# Minibinder design review: a MerR HTH family protein

The target is a MerR HTH family regulatory protein from Bacteroidota.

Target sequence: MEHQNYILVSHYCERTHIPNTFIEALNEYGLIRFQQVETGIYILDEEIPEIERFDRLYNDLGINLEGLDALNHMLGKLRAMENEMNLLRNRLRLYE

Starting binder sequence: MSEELKEKLKKEFKKAAPPNLPPEEFAKNSIDFLKKYAKSELAKLLVKQLEEEVKKAPEEGLKNIAKIYFALAQESSDFMQDYKESQ

Co-folded model of the target and the binder:
Amino acid sequence: MEHQNYILVSHYCERTHIPNTFIEALNEYGLIRFQQVETGIYILDEEIPEIERFDRLYNDLGINLEGLDALNHMLGKLRAMENEMNLLRNRLRLYE
Amino acid sequence: MSEELKEKLKKEFKKAAPPNLPPEEFAKNSIDFLKKYAKSELAKLLVKQLEEEVKKAPEEGLKNIAKIYFALAQESSDFMQDYKESQ
């Protein structure tokens, strides 16, 4: 049975030294989702790569939270465009 | 794409567009940097979109816009392949 789908945010932040306030701000902007229960705040294990990417963009490139939000929306559009171009390329090969 | 390749690109970007540049120079250097590597159609589209946004944006927004498009380029498989092939 999979018990590692969720990670307690306080333990994660202690281990990684990412501030709790940063995780909370990401959630307030809708960039990650967490679940708050009586024992604390939990995040899905699958969200960890995104949290760490946002942390690097924020600290290394200096992109603020508003910019991360804009970037996240634009990444979705970029990936949709990439998928559409690959489908077109594959269809052209079929006619050659 | 490897994290090593993305890190190498980021180091080059910081040299081409140092964070202390005036906003207009930062945006100009960012555009020139991305143009240098953009060969594929999607990569060129990203650069074109950056140019359009820089034309419209107020001065105080130019650095943020340029940083966002650099991050988009890092996440673009087409752009990163262009960069890899230039190495």

All structures and outcomes here are computed rather than measured, and real binding may differ.

1. L72R with D78E is predicted to fall far short of the parent, here the starting binder. The binder's Leu72, on helix 4, sits against target Leu71, Met74 and Leu75, while its Asp78, on helix 5, forms a salt bridge with target Arg89. The candidate has no reliable bound arrangement. A charge in that hydrophobic patch is a plausible cause, though D78E may contribute.

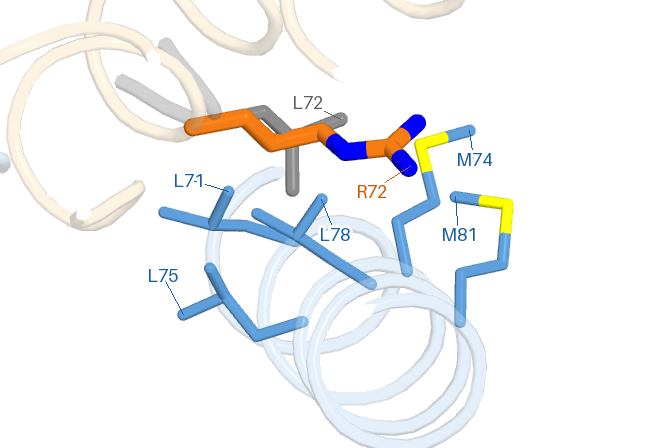
L72R beside target Leu71, Met74 and Leu75, with the old side chain gray, the new one orange and target residues blue. Each close-up shows one of several predicted models, with close polar atoms joined by dashes; only those that persist from model to model count as bonds in the text.

2. L72I with E75Y is expected to be unfavorable for binding. The candidate cannot be placed on the target with confidence. Isoleucine stays hydrophobic but branches closer to the backbone, which may spoil the fit. Tyrosine cannot keep the salt bridge from binder Glu75 to target Arg79.

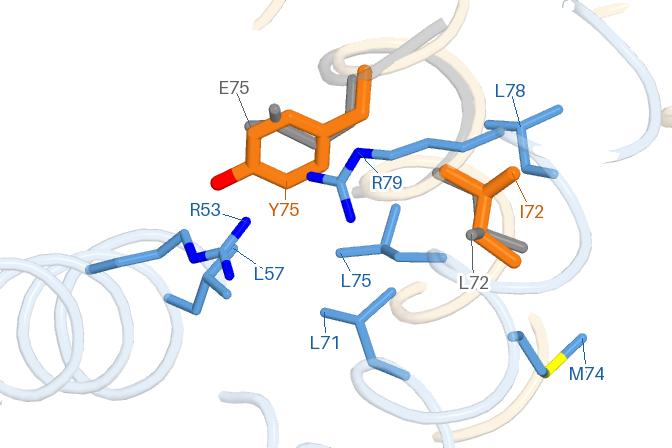
L72I and E75Y near target Leu71, Met74, Leu75 and Arg79.

3. Where K67L and A73F are made, predicted affinity climbs sharply, and this candidate becomes the parent. On helix 4, binder Leu67 keeps lysine's packing against target Leu61 and Ile63 but gives up its hydrogen bond to the Leu61 backbone. An uncharged side chain may suit these hydrophobic neighbors better. Binder position 73 makes no steady target contact before or after, although an indirect effect is possible. Elsewhere, binder Leu72 now reaches target Leu78, and binder Ser77 adds a hydrogen bond to target Glu82.

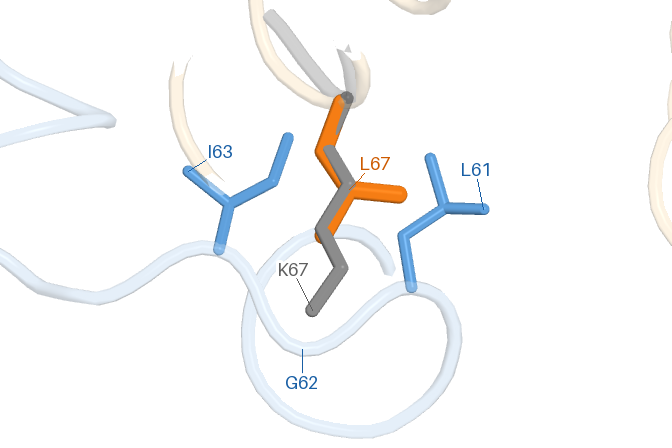
K67L beside target Leu61, Gly62 and Ile63.

4. As far as modelled binding goes, F70M with D78E is detrimental. On helix 4, binder Met70 touches target Leu61 as phenylalanine does. Binder Glu78 keeps the salt bridge to target Arg89 and adds packing and a backbone hydrogen bond with target Glu82. These contacts do not explain the decline.

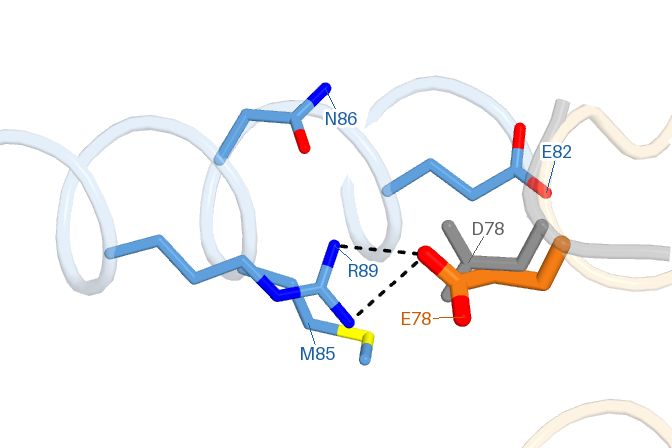
D78E near target Glu82, Met85 and Arg89.

5. The takeaway for L67T with L72V is that predicted binding deteriorates greatly. Binder Thr67 keeps target Ile63 but loses Leu61, and binder Val72 retains only Met74 from leucine's patch on the target. Other contacts go too, including the salt bridge from binder Lys14 to target Asp60, although binder Glu3 gains one with target Arg56. Valine may be too short to seat helix 4 properly.

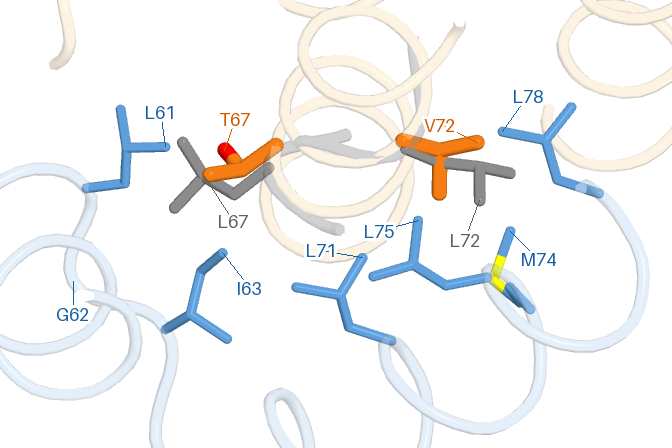
L67T and L72V with target Leu61, Ile63, Leu71 and Met74.

6. L46V with Y69I is predicted to strongly disfavor complex formation. In the parent, Leu46 on helix 3 only grazes target Leu78, and Tyr69 on helix 4 rests on target Met74. No dependable complex emerges for the candidate. The smaller, beta-branched replacements could weaken this packing or the binder's own helices.

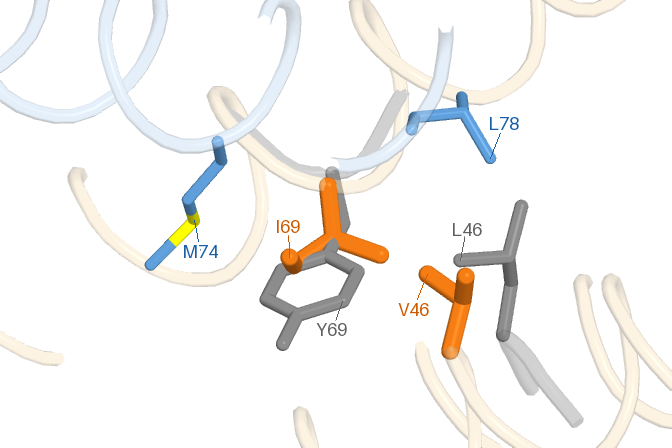
L46V and Y69I near target Met74 and Leu78.

7. L42K with N64Y is computed to underperform the parent by a wide margin. Binder Leu42, on helix 3, lies against target Leu78, Met81 and Glu82, while binder Asn64, on helix 4, brushes the target's loop residues Gly62 and Asn64. The candidate's placement is uncertain. Lysine may suit that largely hydrophobic surface poorly, or tyrosine may crowd the loop.

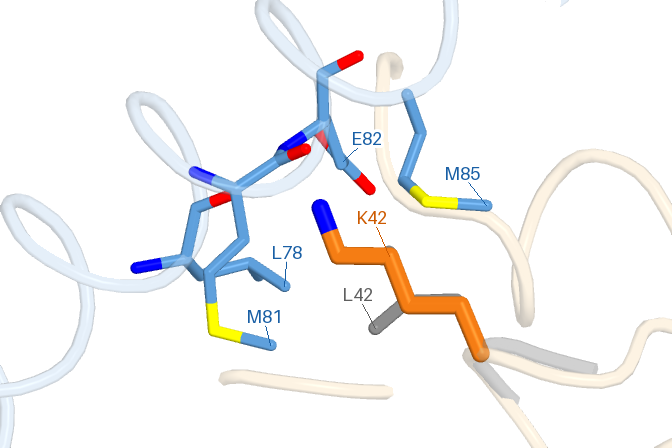
L42K overlaid on the parent's pose, near target Leu78, Met81 and Glu82.

8. L72F with E75D is highly unfavorable for predicted binding. The parent's Glu75 forms salt bridges with target Arg53 and Arg79 and leans on target Leu75. Aspartate may not reach as far, and phenylalanine may be too bulky for the site of binder Leu72. Without a trustworthy pose, neither explanation can be checked.

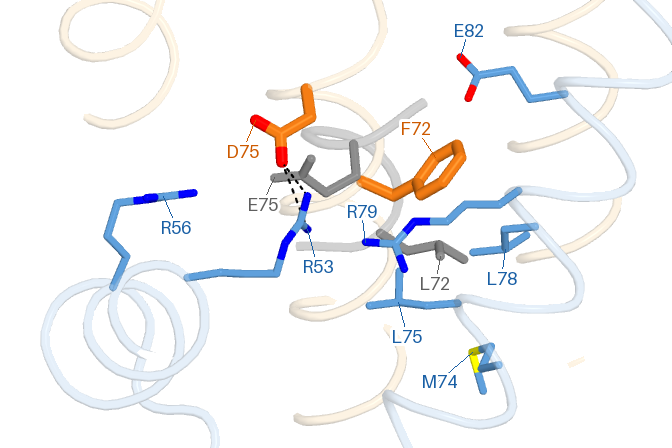
L72F and E75D with target Arg53, Met74, Leu75 and Arg79.

9. With N64D and L72K in place, expected affinity drops steeply. No convincing binding mode is found. Lysine, like arginine earlier, puts a charge where binder Leu72 meets the target's leucines and methionine, which is probably costly. The new acid beside the target loop may add to the loss.

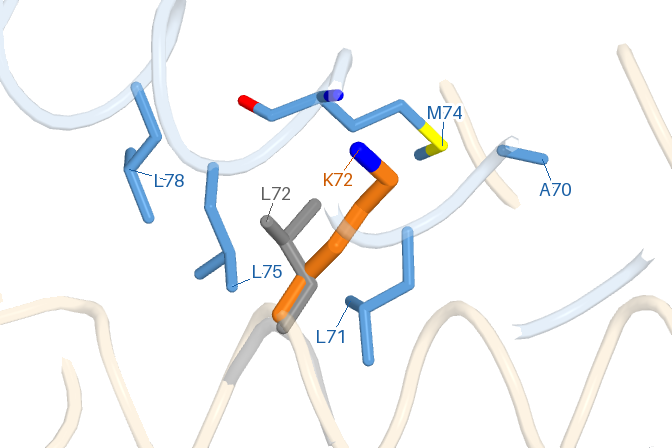
L72K superimposed on the parent's pose, beside target Leu71, Met74, Leu75 and Leu78.

10. For binding the target, I68E with E75R is predicted to be very detrimental. The parent's Ile68, on helix 4, nestles against target Gly67, Leu71 and Met74, a nonpolar surface unlikely to welcome glutamate. Arginine at binder position 75 could also be repelled by target Arg53 and Arg79. The candidate's own contacts remain unresolved.

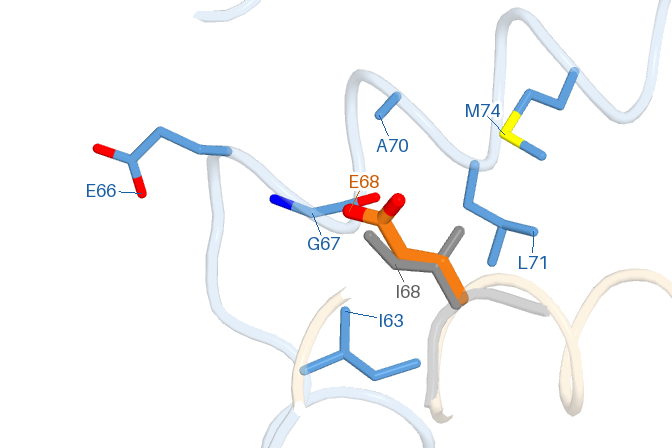
I68E laid onto the parent's pose, near target Gly67, Leu71 and Met74.

11. The upshot of L42Y with L46W is that modelled binding deteriorates markedly. Binder Tyr42 keeps target Leu78 and Met81 but loses Glu82, and binder Trp46 meets target Met74 in place of leucine's glancing contact with Leu78. Both rings find partners, so the contacts hardly explain so large a loss. Their bulk may disturb the packing of helix 3.

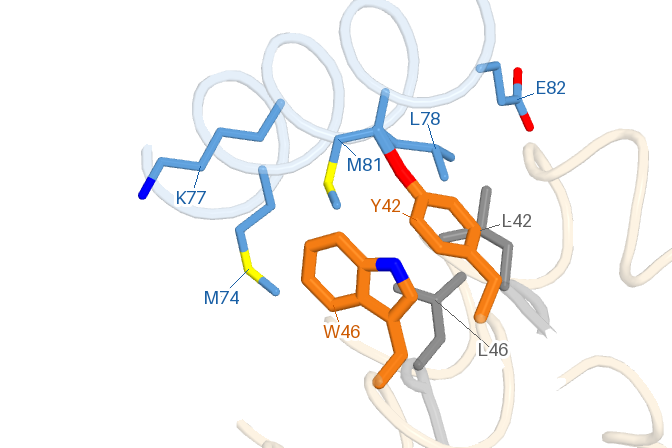
L42Y and L46W beside target Met74, Leu78, Met81 and Glu82.

12. L72V with S77D is expected to weigh heavily against complex formation. Binder Val72 again touches only target Met74. On helix 5, the parent's Ser77 hydrogen-bonds to target Glu82 through both backbone and side chain, whereas Asp77 brings a negative charge close to that acid. Lost packing and repulsion may both contribute.

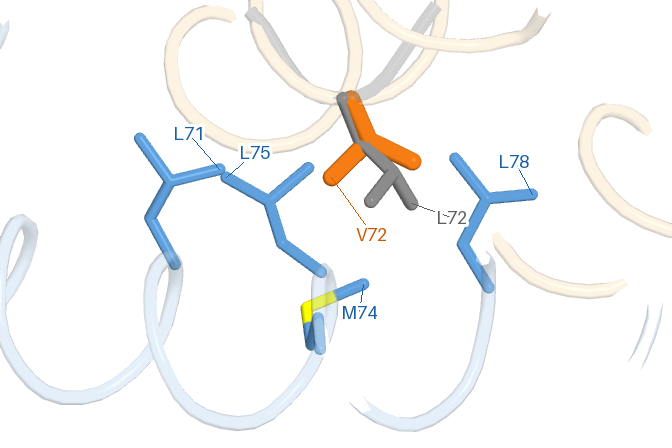
L72V with target Leu71, Met74, Leu75 and Leu78.

13. N64Q with L67A is predicted to outperform the parent, and this candidate replaces it. Where asparagine only skims the target loop, binder Gln64 hydrogen-bonds to the backbone of target Gly62 and Asn64 and to the latter's side chain. It also packs against target Ile63 and Asn64. Binder Ala67 keeps target Ile63 but lets go of Leu61. Glutamine's extra reach plausibly helps, but neither mutation is tested alone.

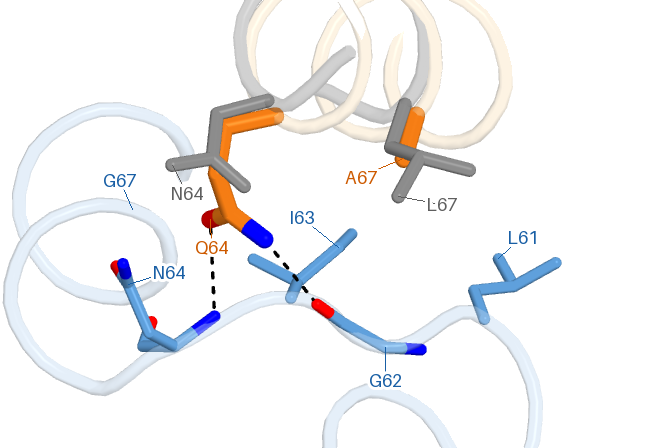
N64Q and L67A beside target Leu61, Gly62, Ile63 and Asn64.

14. L42M with I68W is computed to be very unfavorable for binding. Binder Leu42 touches only target Glu82 in this parent, while Met42 lies on target Leu78, Met81 and Met85. Binder Trp68 keeps isoleucine's partners, adding target Ala70 and a hydrogen bond to the target's Gly67 backbone. However, binder Ala67, Tyr69 and Ser76 lose their packing on target Ile63, Met74 and Leu78, respectively. The large ring may prop the surfaces apart.

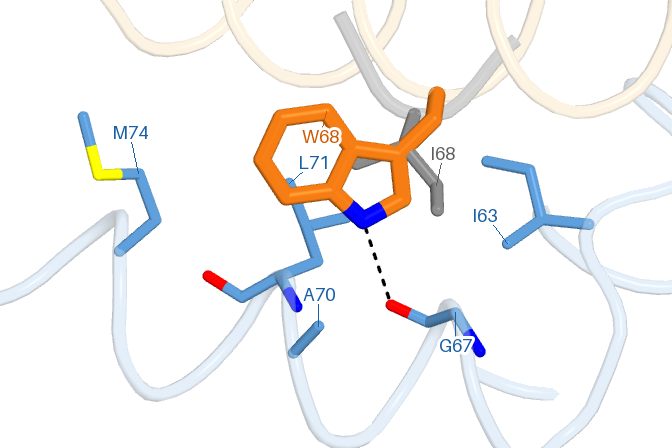
I68W near target Gly67, Ala70, Leu71 and Met74.

15. Where Y69E and E75D are made, predicted affinity falls sharply. The parent's Tyr69 and Glu75 rest on target Met74 and Leu75, respectively, and the candidate cannot be positioned reliably. Trading a ring for a charge beside methionine, and shortening the other side chain, probably removes useful nonpolar contact.

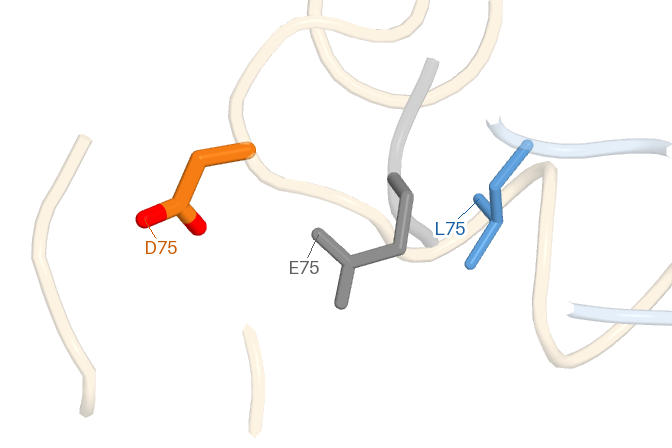
E75D overlaid on the parent's pose, beside target Leu75.

16. In terms of expected binding, Q64S with A71L is severely detrimental. No well-defined complex results. Serine is probably too short to reproduce the hydrogen bonds from binder Gln64 to the target loop. Binder Ala71, on helix 4, already touches target Leu71, so a larger side chain may not fit.

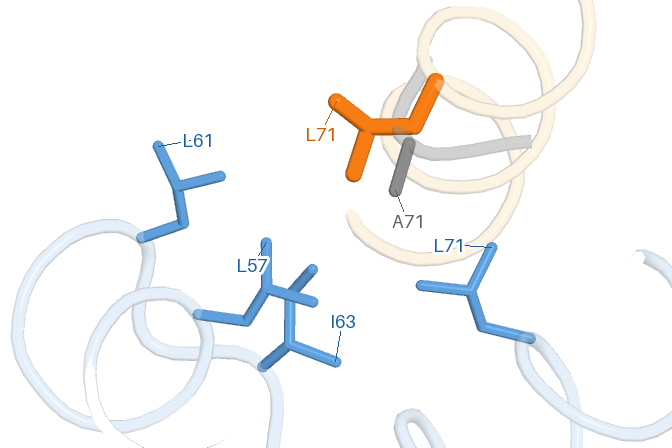
A71L among target Leu57, Leu61, Ile63 and Leu71.

The best design is candidate 13, which carries N64Q, K67A and A73F relative to the start. Its interface is modelled with confidence, and its predicted binding is far better than the starting binder's.

Final sequence: MSEELKEKLKKEFKKAAPPNLPPEEFAKNSIDFLKKYAKSELAKLLVKQLEEEVKKAPEEGLKQIAAIYFALFQESSDFMQDYKESQ

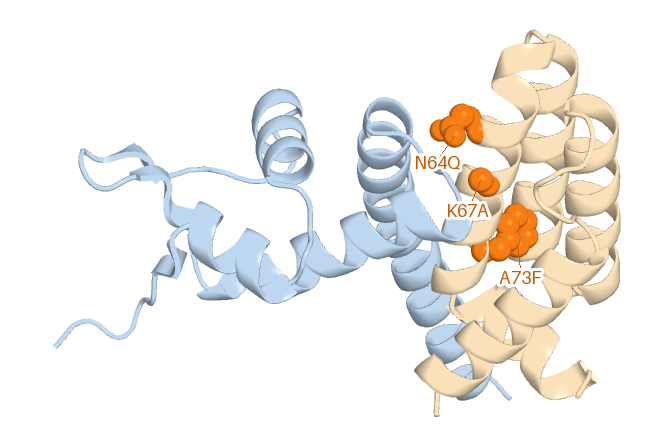
The final complex, with the target pale blue, the binder pale orange and the side chains changed by N64Q, K67A and A73F as orange spheres.

The predictions favor a binder whose helix 4 lays closely fitting nonpolar side chains on target Leu71, Met74, Leu75 and Leu78. Because mutations come in pairs, preferences at single positions are inferences. Binder Ile68, a small Ala71 and Leu72 form the center, flanked by aromatic Tyr69 and Phe70. Every candidate replacing Leu72 fares worse, whether the replacement is charged, beta-branched or aromatic.

Near the target loop, the favored combination is a hydrogen-bonding glutamine at binder position 64 with a small nonpolar residue at 67. Binder Phe73 is retained without a clear interface role. Around the center, binder Lys10 and Lys14 pair with target Asp60, binder Ser76 and Ser77 hydrogen-bond to target Glu82, and binder Asp78 pairs with target Arg89. Glutamate remains the preferred residue at binder position 75, as does leucine at 42 and 46.

On the binder, the predictions argue against charge at 68, 69 or 72, an acid at 77, and added bulk at 42, 46, 68 or 71, even where a larger side chain makes new contacts.